# Redesigning an antibody against a DUF493 protein

The target is a DUF493 domain-containing protein from Myxococcota: MAQSTRRAPERELIESQHEFPGEYLIKAFGPASATFREGAVAAARGAVGDRVSVSERLSSKGNSVCVTLVLQAQTVDEVIATYERLHELSELKLIL

The starting antibody Fv, numbered sequentially along each chain: VH: EVQLVESGGGLVQPGGSLRLSCAASGFTFSLYEMHWVRQAPGKGLEWVSAISGSDGSTYYADSVKGRFTISRDNSKNTLYLQMNSLRAEDTAVYYCARLSYHRGPASIAFDVWGQGTLVTVSS VL: DIQMTQSPSSLSASVGDRVTITCQASQDIEDVLNWYQQKPGKAPKLLIYDASKLHTGVPSRFSGSGSGTDFTFTISSLQPEDIATYYCQQVWDDPWTFGQGTKVEIK

Predicted complex (target, then binder):
Amino acid sequence: MAQSTRRAPERELIESQHEFPGEYLIKAFGPASATFREGAVAAARGAVGDRVSVSERLSSKGNSVCVTLVLQAQTVDEVIATYERLHELSELKLIL
Amino acid sequence: EVQLVESGGGLVQPGGSLRLSCAASGFTFSLYEMHWVRQAPGKGLEWVSAISGSDGSTYYADSVKGRFTISRDNSKNTLYLQMNSLRAEDTAVYYCARLSYHRGPASIAFDVWGQGTLVTVSS
Amino acid sequence: DIQMTQSPSSLSASVGDRVTITCQASQDIEDVLNWYQQKPGKAPKLLIYDASKLHTGVPSRFSGSGSGTDFTFTISSLQPEDIATYYCQQVWDDPWTFGQGTKVEIK
């Protein structure tokens, strides 16, 4: 199962493809539970505070959710911190 | 120009060994996760193995686990696949592939492929 | 393992025709699906990622749609250079698996 929980892109890749300050989008997939959904939002807020917009999309059967986190990131460190916090979620299925 | 070139394929008897190489150019090799994907003659694609760019973690399909070893030498921009205890069902064209990175969100796809190297396992 | 089933296995069409290929996953994979083109004697080439997003440099006649278990790949106006086998791939869960392929030929 290790490949389904994709690690964060390398810092140098993020820096080469993005300008900071700037917008960075992360999709977190997991069960359609309050624990997972609230955990994903808290992960982003722990890194960027209120500088995140959140949307959700349920799977076709309603058992899982995609939580889309649009960060207004000041630095690449904030993006990396968000990835690290998301990887601590026990129910995380996949990050894009 | 981003390029991947495989080598080391050939004819080998069952139980034998072979080492494949994949030479990378045109991008910062050490930053990318790299994969091997194979295709048996006239058949579809089958994922074989992966190696992380960051910490060198390795991953294998169950069909090759314990027999194949993926490795990389970042100073030579080269990916390797050591294949031991080869079986007839390992006969395939072996491709190296680069795992993509796209502006957010990060995607998971093979955005660069080599042309492949043929491995034939036959008595 | 997540099985990916493509339909049809092969098809023939005329230049200019709309071509549709389907891919069905054995379980819900959200939109975490890619499409590849493999021309005869060549390596696969990424066309579409995340079910519907065109990879850089891919002509706009190629498109993808779907989520969950049912996905569609479309060539809006078939060109002679589109002769190839097309593969879907899920990257939702280990092991990553491909469909069996759909061979597209010109009449």

Every structure and outcome here is computed, and none is measured.

## Mutant 1

Q: What happens with serine in place of heavy-chain Gly53 and threonine in place of light-chain Asp93?

A: Predicted affinity is about the same, so the starting design remains the current lead. In CDR-H2, Ser53 hydrogen-bonds to target Glu10, which glycine only grazes. In CDR-L3, the uncharged Thr93 gives up a salt bridge to target Lys93. The gain and loss may cancel, or both may be minor.

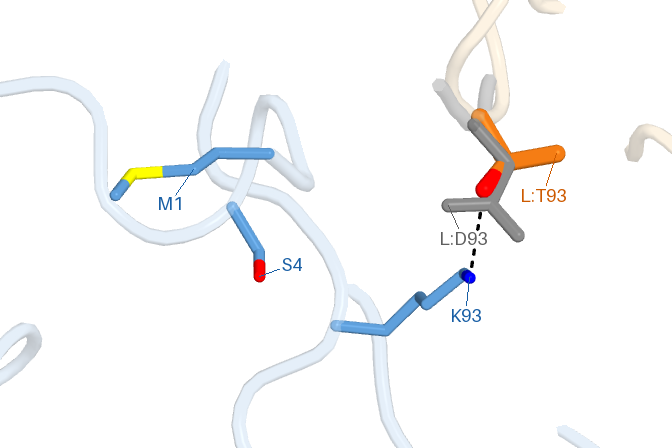
Threonine (orange) in place of light-chain Asp93 (gray), with target Met1, Ser4 and Lys93 (blue). These views use one predicted model apiece and draw its polar contacts as dashes; some don't hold up in repeat predictions, and the text doesn't count them.

## Mutant 2

Q: What about tyrosine in place of heavy-chain Leu31 and phenylalanine in place of light-chain Glu30?

A: The modelled interface improves, and this becomes the current lead. In CDR-L1, Glu30 forms a salt bridge with target Arg57 and a hydrogen bond with Ser64. Phenylalanine trades these for broad packing across target Phe29, Arg57 to Ser59, and Ser64 to Cys66, a surface made mostly of strands that plausibly suits a flat ring. In CDR-H1, Tyr31 keeps leucine's contacts with target Glu12 and Leu13 but loses Glu10.

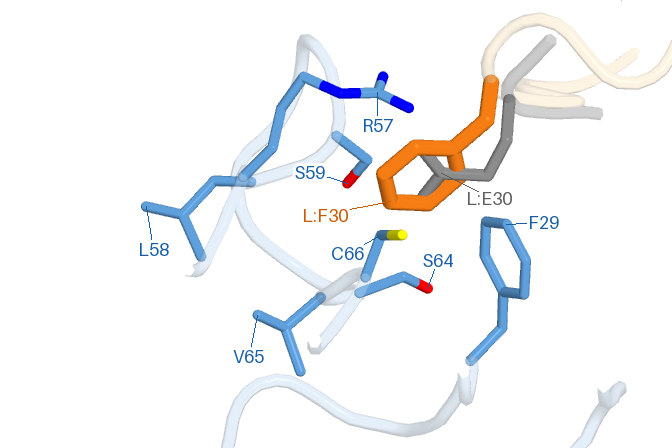
Phenylalanine in place of light-chain Glu30, with target Phe29, Arg57 to Ser59, and Ser64 to Cys66.

## Mutant 3

Q: How does threonine in place of light-chain Asp31 fare?

A: Predicted affinity is lower, and aspartate stays. This CDR-L1 residue forms a salt bridge with target Arg57, which neutral threonine hardly reaches. A new bridge between light-chain Asp50 and target Lys27 apparently does not compensate.

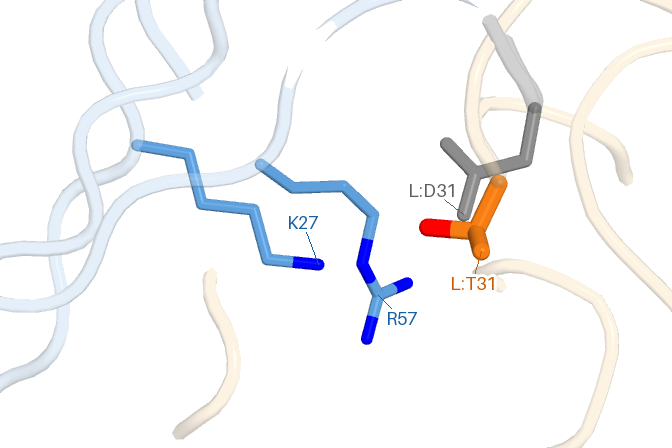
Threonine in place of light-chain Asp31, with target Lys27 and Arg57.

## Mutant 4

Q: What follows from leucine in place of heavy-chain Pro105 and tryptophan in place of light-chain Asp94?

A: Predicted affinity holds steady, and neither substitution is kept. Pro105 in CDR-H3 rests against target Leu25, while Asp94 in CDR-L3 lies along target Met1 to Gln3 and hydrogen-bonds to the Gln3 backbone. Both replacements make only glancing contact. The original contacts may matter little, or new ones to target Lys27, from heavy-chain Ala106 and light-chain Asp50, may offset their loss.

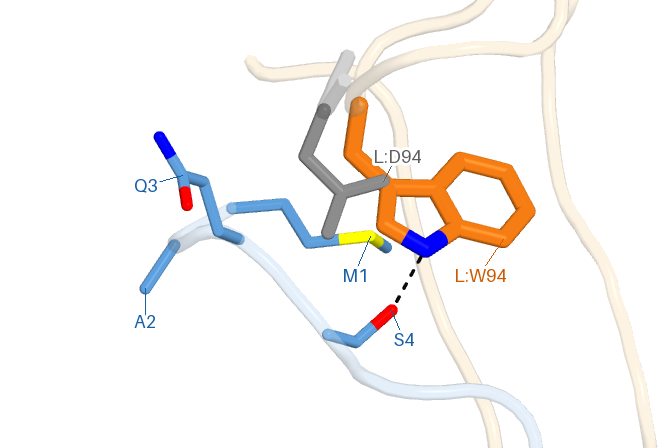
Tryptophan in place of light-chain Asp94, with target Met1 to Ser4.

## Mutant 5

Q: What does restoring leucine in place of heavy-chain Tyr31 do?

A: It leaves predicted affinity essentially unchanged, and the current lead keeps tyrosine. Both side chains lie against Glu12 and Leu13 on a target helix, with leucine also reaching Glu10. This reversal separates the substitutions of mutant 2 and points to light-chain Phe30 as the source of that gain.

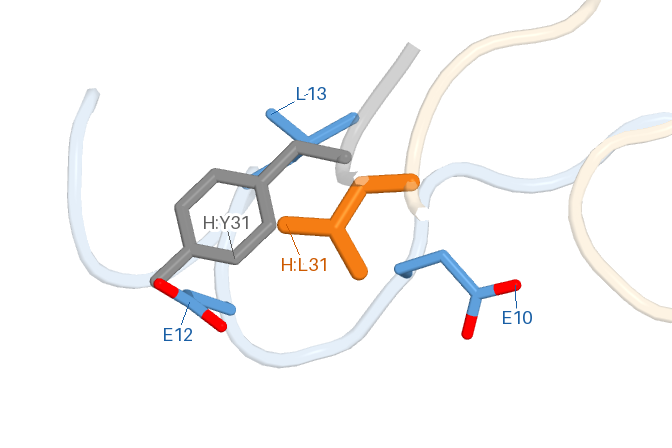
Leucine in place of heavy-chain Tyr31, with target Glu10, Glu12 and Leu13.

## Mutant 6

Q: What comes of lysine in place of heavy-chain Ser54 and glutamine in place of heavy-chain Ser100?

A: Predicted affinity is higher, and both are carried forward. In CDR-H2, Lys54 loses serine's side-chain hydrogen bond to target Glu10 but keeps the backbone one, packs against that residue and adds a salt bridge to target Glu12. Neither residue at CDR-H3 position 100 makes lasting contact here. A positive charge beside the acidic patch is the likelier explanation, though it is not tested alone.

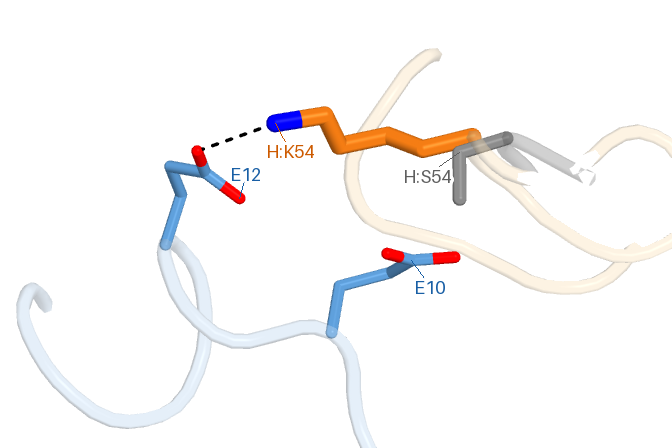
Lysine in place of heavy-chain Ser54, with target Glu10 and Glu12.

## Mutant 7

Q: How do tryptophan in place of light-chain Val32 and tyrosine in place of light-chain Asp93 fare?

A: The modelled interface deteriorates sharply, and both are dropped. In CDR-L1, Trp32 keeps valine's contacts with target Phe29 and Leu94 and adds Leu96. Tyr93 forfeits the salt bridge to target Lys93 and merely brushes Gln3. Mutant 1 loses that bridge without a net penalty, so the bulk of one or both rings may contribute.

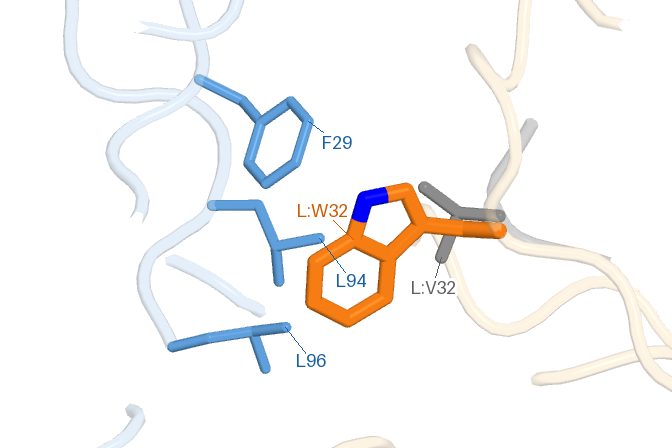
Tryptophan in place of light-chain Val32, with target Phe29, Leu94 and Leu96.

## Mutant 8

Q: What happens with phenylalanine in place of heavy-chain Leu99 and threonine in place of light-chain Phe30?

A: Predicted affinity is much lower, so the current lead stands. Of the broad target patch under Phe30, the smaller threonine reaches only Phe29 and Ser59. In CDR-H3, Leu99 scarcely meets target Arg7, and phenylalanine finds no stable partner on the target. Lost light-chain packing probably matters, although the heavy-chain substitution could also disturb its loop.

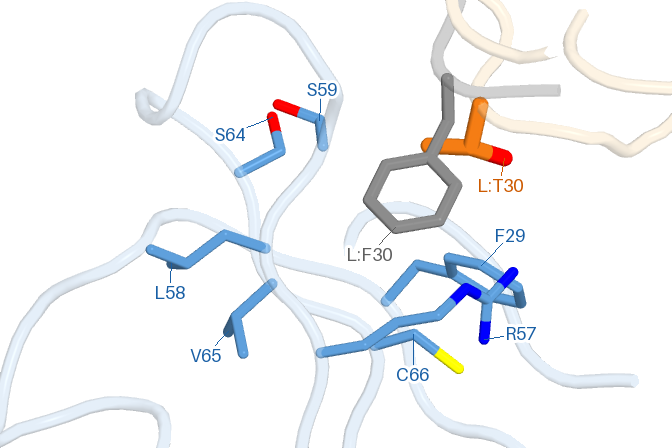
Threonine in place of light-chain Phe30, with target Phe29, Arg57 to Ser59, and Ser64 to Cys66.

## Mutant 9

Q: What does phenylalanine in place of light-chain Trp92 do?

A: It improves the modelled interface and joins the current lead. Either ring at this CDR-L3 position sits against target Phe29, Lys93 and Leu94, so the local contacts do not explain the gain. The smaller ring may fit more comfortably. Elsewhere, heavy-chain Gln100 acquires a hydrogen bond to target Gln17.

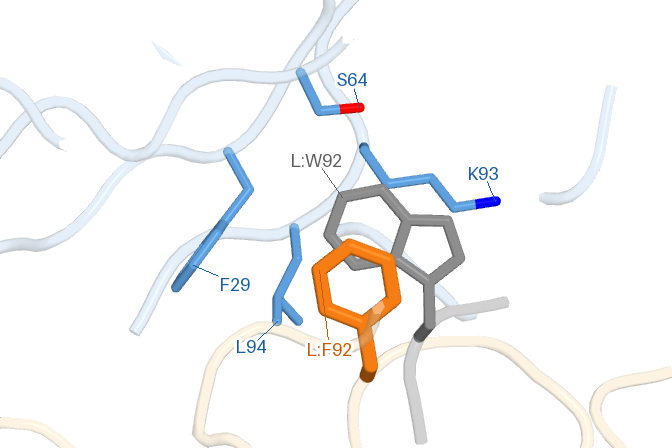
Phenylalanine in place of light-chain Trp92, with target Phe29, Ser64, Lys93 and Leu94.

## Mutant 10

Q: What about serine in place of light-chain Val32?

A: The modelled interface deteriorates, and valine is retained. In the current lead, valine nestles against target Phe29, Leu94 and Leu96, whereas serine only skims the leucines. A small polar side chain seems a poor match for this hydrophobic patch.

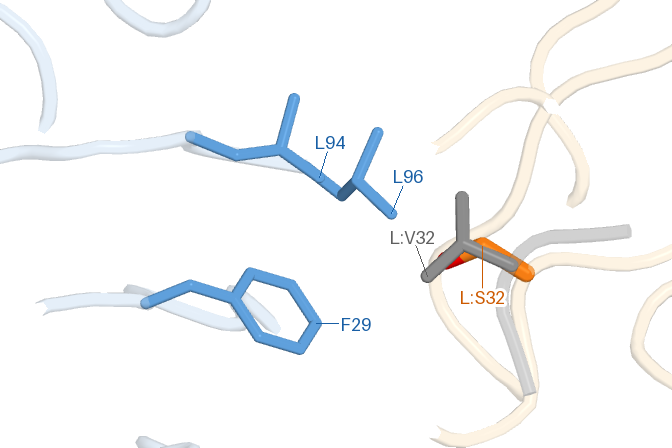
Serine in place of light-chain Val32, with target Phe29, Leu94 and Leu96.

## Mutant 11

Q: What follows from three heavy-chain substitutions: arginine in place of Ser57, proline in place of Arg103 and serine in place of Ala109?

A: Together they give higher predicted affinity and a new current lead. In CDR-H3, Arg103 contacts target His18 and Tyr24 and hydrogen-bonds to the Leu25 backbone. Proline instead rests on target Gln17 and His18, while heavy-chain Ala106 picks up target Leu25. Arg57 in CDR-H2 gains only faint contact with target Arg6 and Arg7, and position 109 has no steady contact either way. Proline may stiffen the loop, but no substitution can be credited alone.

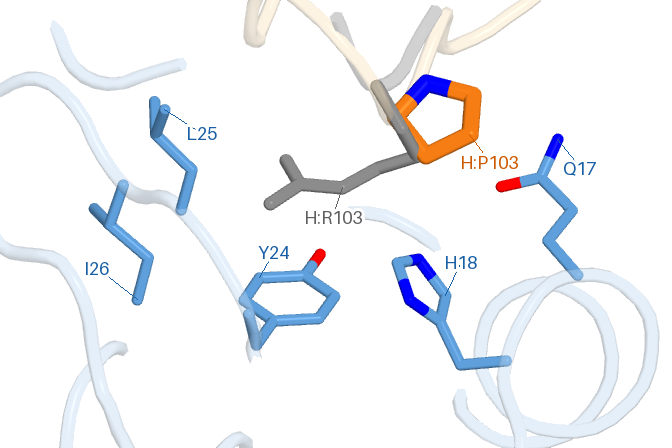
Proline in place of heavy-chain Arg103, with target Gln17, His18, Tyr24 and Leu25.

## Mutant 12

Q: How does tyrosine in place of light-chain Asp28 fare?

A: Predicted affinity hardly moves, and aspartate stays. Asp28 in CDR-L1 touches target Ser59 and hydrogen-bonds to the backbone and side chain of Ser60. Tyrosine leans on both loop serines without those bonds, and light-chain Phe30 loses contact with target Leu58. Packing appears to stand in for hydrogen bonding here.

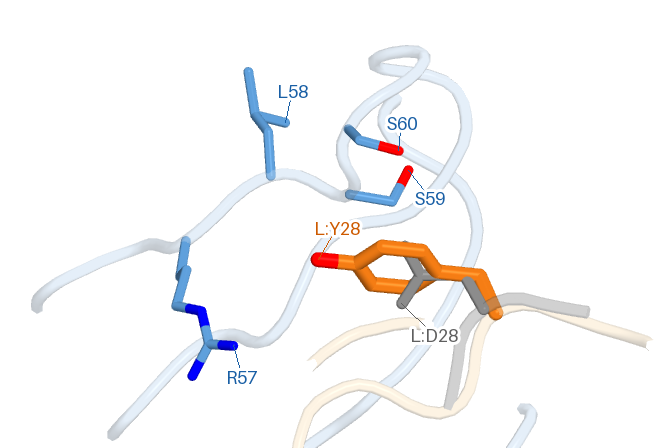
Tyrosine in place of light-chain Asp28, with target Arg57 to Ser60.

## Mutant 13

Q: What comes of leucine in place of heavy-chain Tyr101 and tyrosine in place of heavy-chain Pro103?

A: The pair lowers predicted affinity and is discarded. Tyr101 in CDR-H3 spans target Arg7, Ala8, Pro9 and Leu13, with hydrogen bonds to Ala8 and Gln17. Leucine retains only the packing against Pro9 and Leu13. Tyr103 adds target Tyr24 to proline's contacts. The cost may come from losing the ring and hydroxyl at 101, the rigidity at 103, or both.

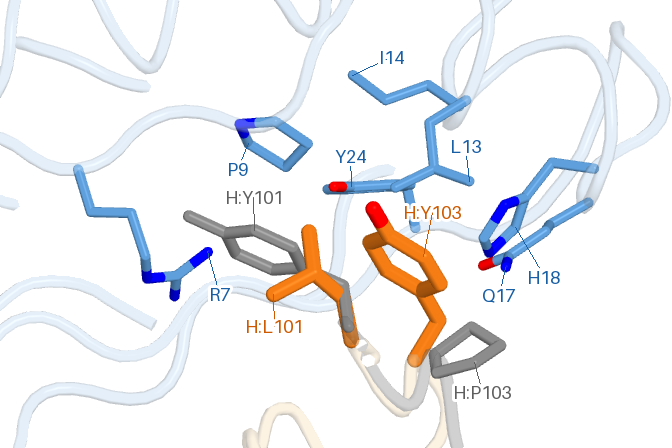
Leucine in place of heavy-chain Tyr101 and tyrosine in place of heavy-chain Pro103, with target Arg7, Pro9, Leu13, Gln17, His18 and Tyr24.

## Mutant 14

Q: What does arginine in place of heavy-chain Tyr31 do?

A: Predicted affinity stays level, and the current lead is unchanged. Like tyrosine, arginine lies against target Glu12 and Leu13. It forms no salt bridge, a reminder that neighbouring opposite charges do not always pair.

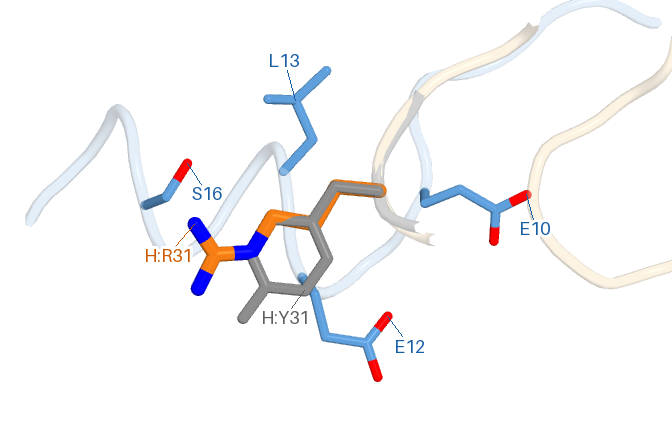
Arginine in place of heavy-chain Tyr31, with target Glu10, Glu12, Leu13 and Ser16.

## Mutant 15

Q: What happens with phenylalanine in place of heavy-chain Tyr31, glycine in place of light-chain Phe30 and leucine in place of light-chain Val32?

A: The modelled interface deteriorates, and none is kept. Heavy-chain Phe31 preserves tyrosine's contacts, but light-chain Gly30 has no side chain to cover the target strands. Light-chain Leu32 holds target Phe29 and Leu96 while losing Leu94, and the bridge from light-chain Asp50 to target Lys27 disappears. Removing the ring at 30 is a likely cause, consistent with mutant 8.

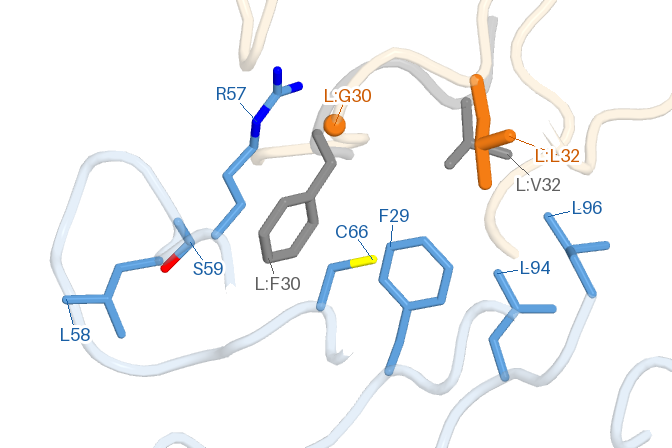
Glycine in place of light-chain Phe30 and leucine in place of light-chain Val32, with target Phe29, Arg57 to Ser59, Cys66, Leu94 and Leu96.

## What this target wants from a binder

Mutant 11 is the best design overall, with far higher predicted affinity than the start: VH: EVQLVESGGGLVQPGGSLRLSCAASGFTFSYYEMHWVRQAPGKGLEWVSAISGKDGRTYYADSVKGRFTISRDNSKNTLYLQMNSLRAEDTAVYYCARLQYHPGPASISFDVWGQGTLVTVSS VL: DIQMTQSPSSLSASVGDRVTITCQASQDIFDVLNWYQQKPGKAPKLLIYDASKLHTGVPSRFSGSGSGTDFTFTISSLQPEDIATYYCQQVFDDPWTFGQGTKVEIK

It carries heavy-chain Tyr31, Lys54, Arg57, Gln100, Pro103 and Ser109, and light-chain Phe30 and Phe92.

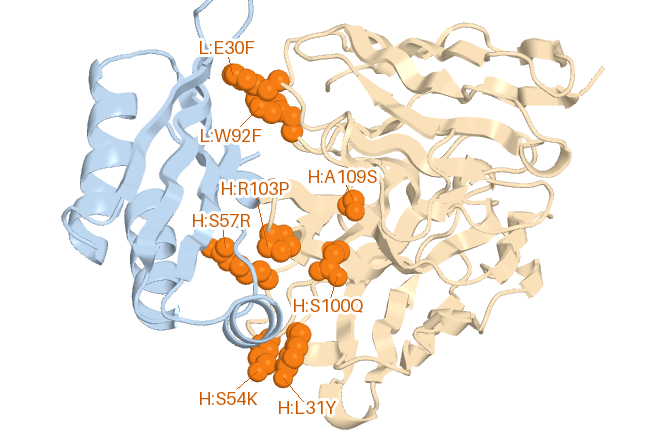
The final complex, with the target pale blue, the binder pale orange and side chains that differ from the start as orange spheres.

Against the target's strands, around Phe29 and Leu94, the predictions favor well-fitted hydrophobic side chains: phenylalanine at light-chain 30, phenylalanine over tryptophan at 92, and a compact valine at 32. Beside these, they favor a negative charge at light-chain 31 to pair with target Arg57.

Along target Arg7 to His18, they favor heavy-chain Tyr101 for packing and hydrogen bonds, Lys54 beside the target's glutamates, and Pro103 in CDR-H3, although this evidence comes from combined substitutions. Heavy-chain 31 accepts leucine, tyrosine or arginine, and light-chain 28 accepts aspartate or tyrosine.

The predictions argue against threonine at light-chain 31 and serine at 32. With less certainty about individual causes, they also disfavor shrinking light-chain Phe30 or heavy-chain Tyr101, and placing large rings at light-chain 32 and 93 together.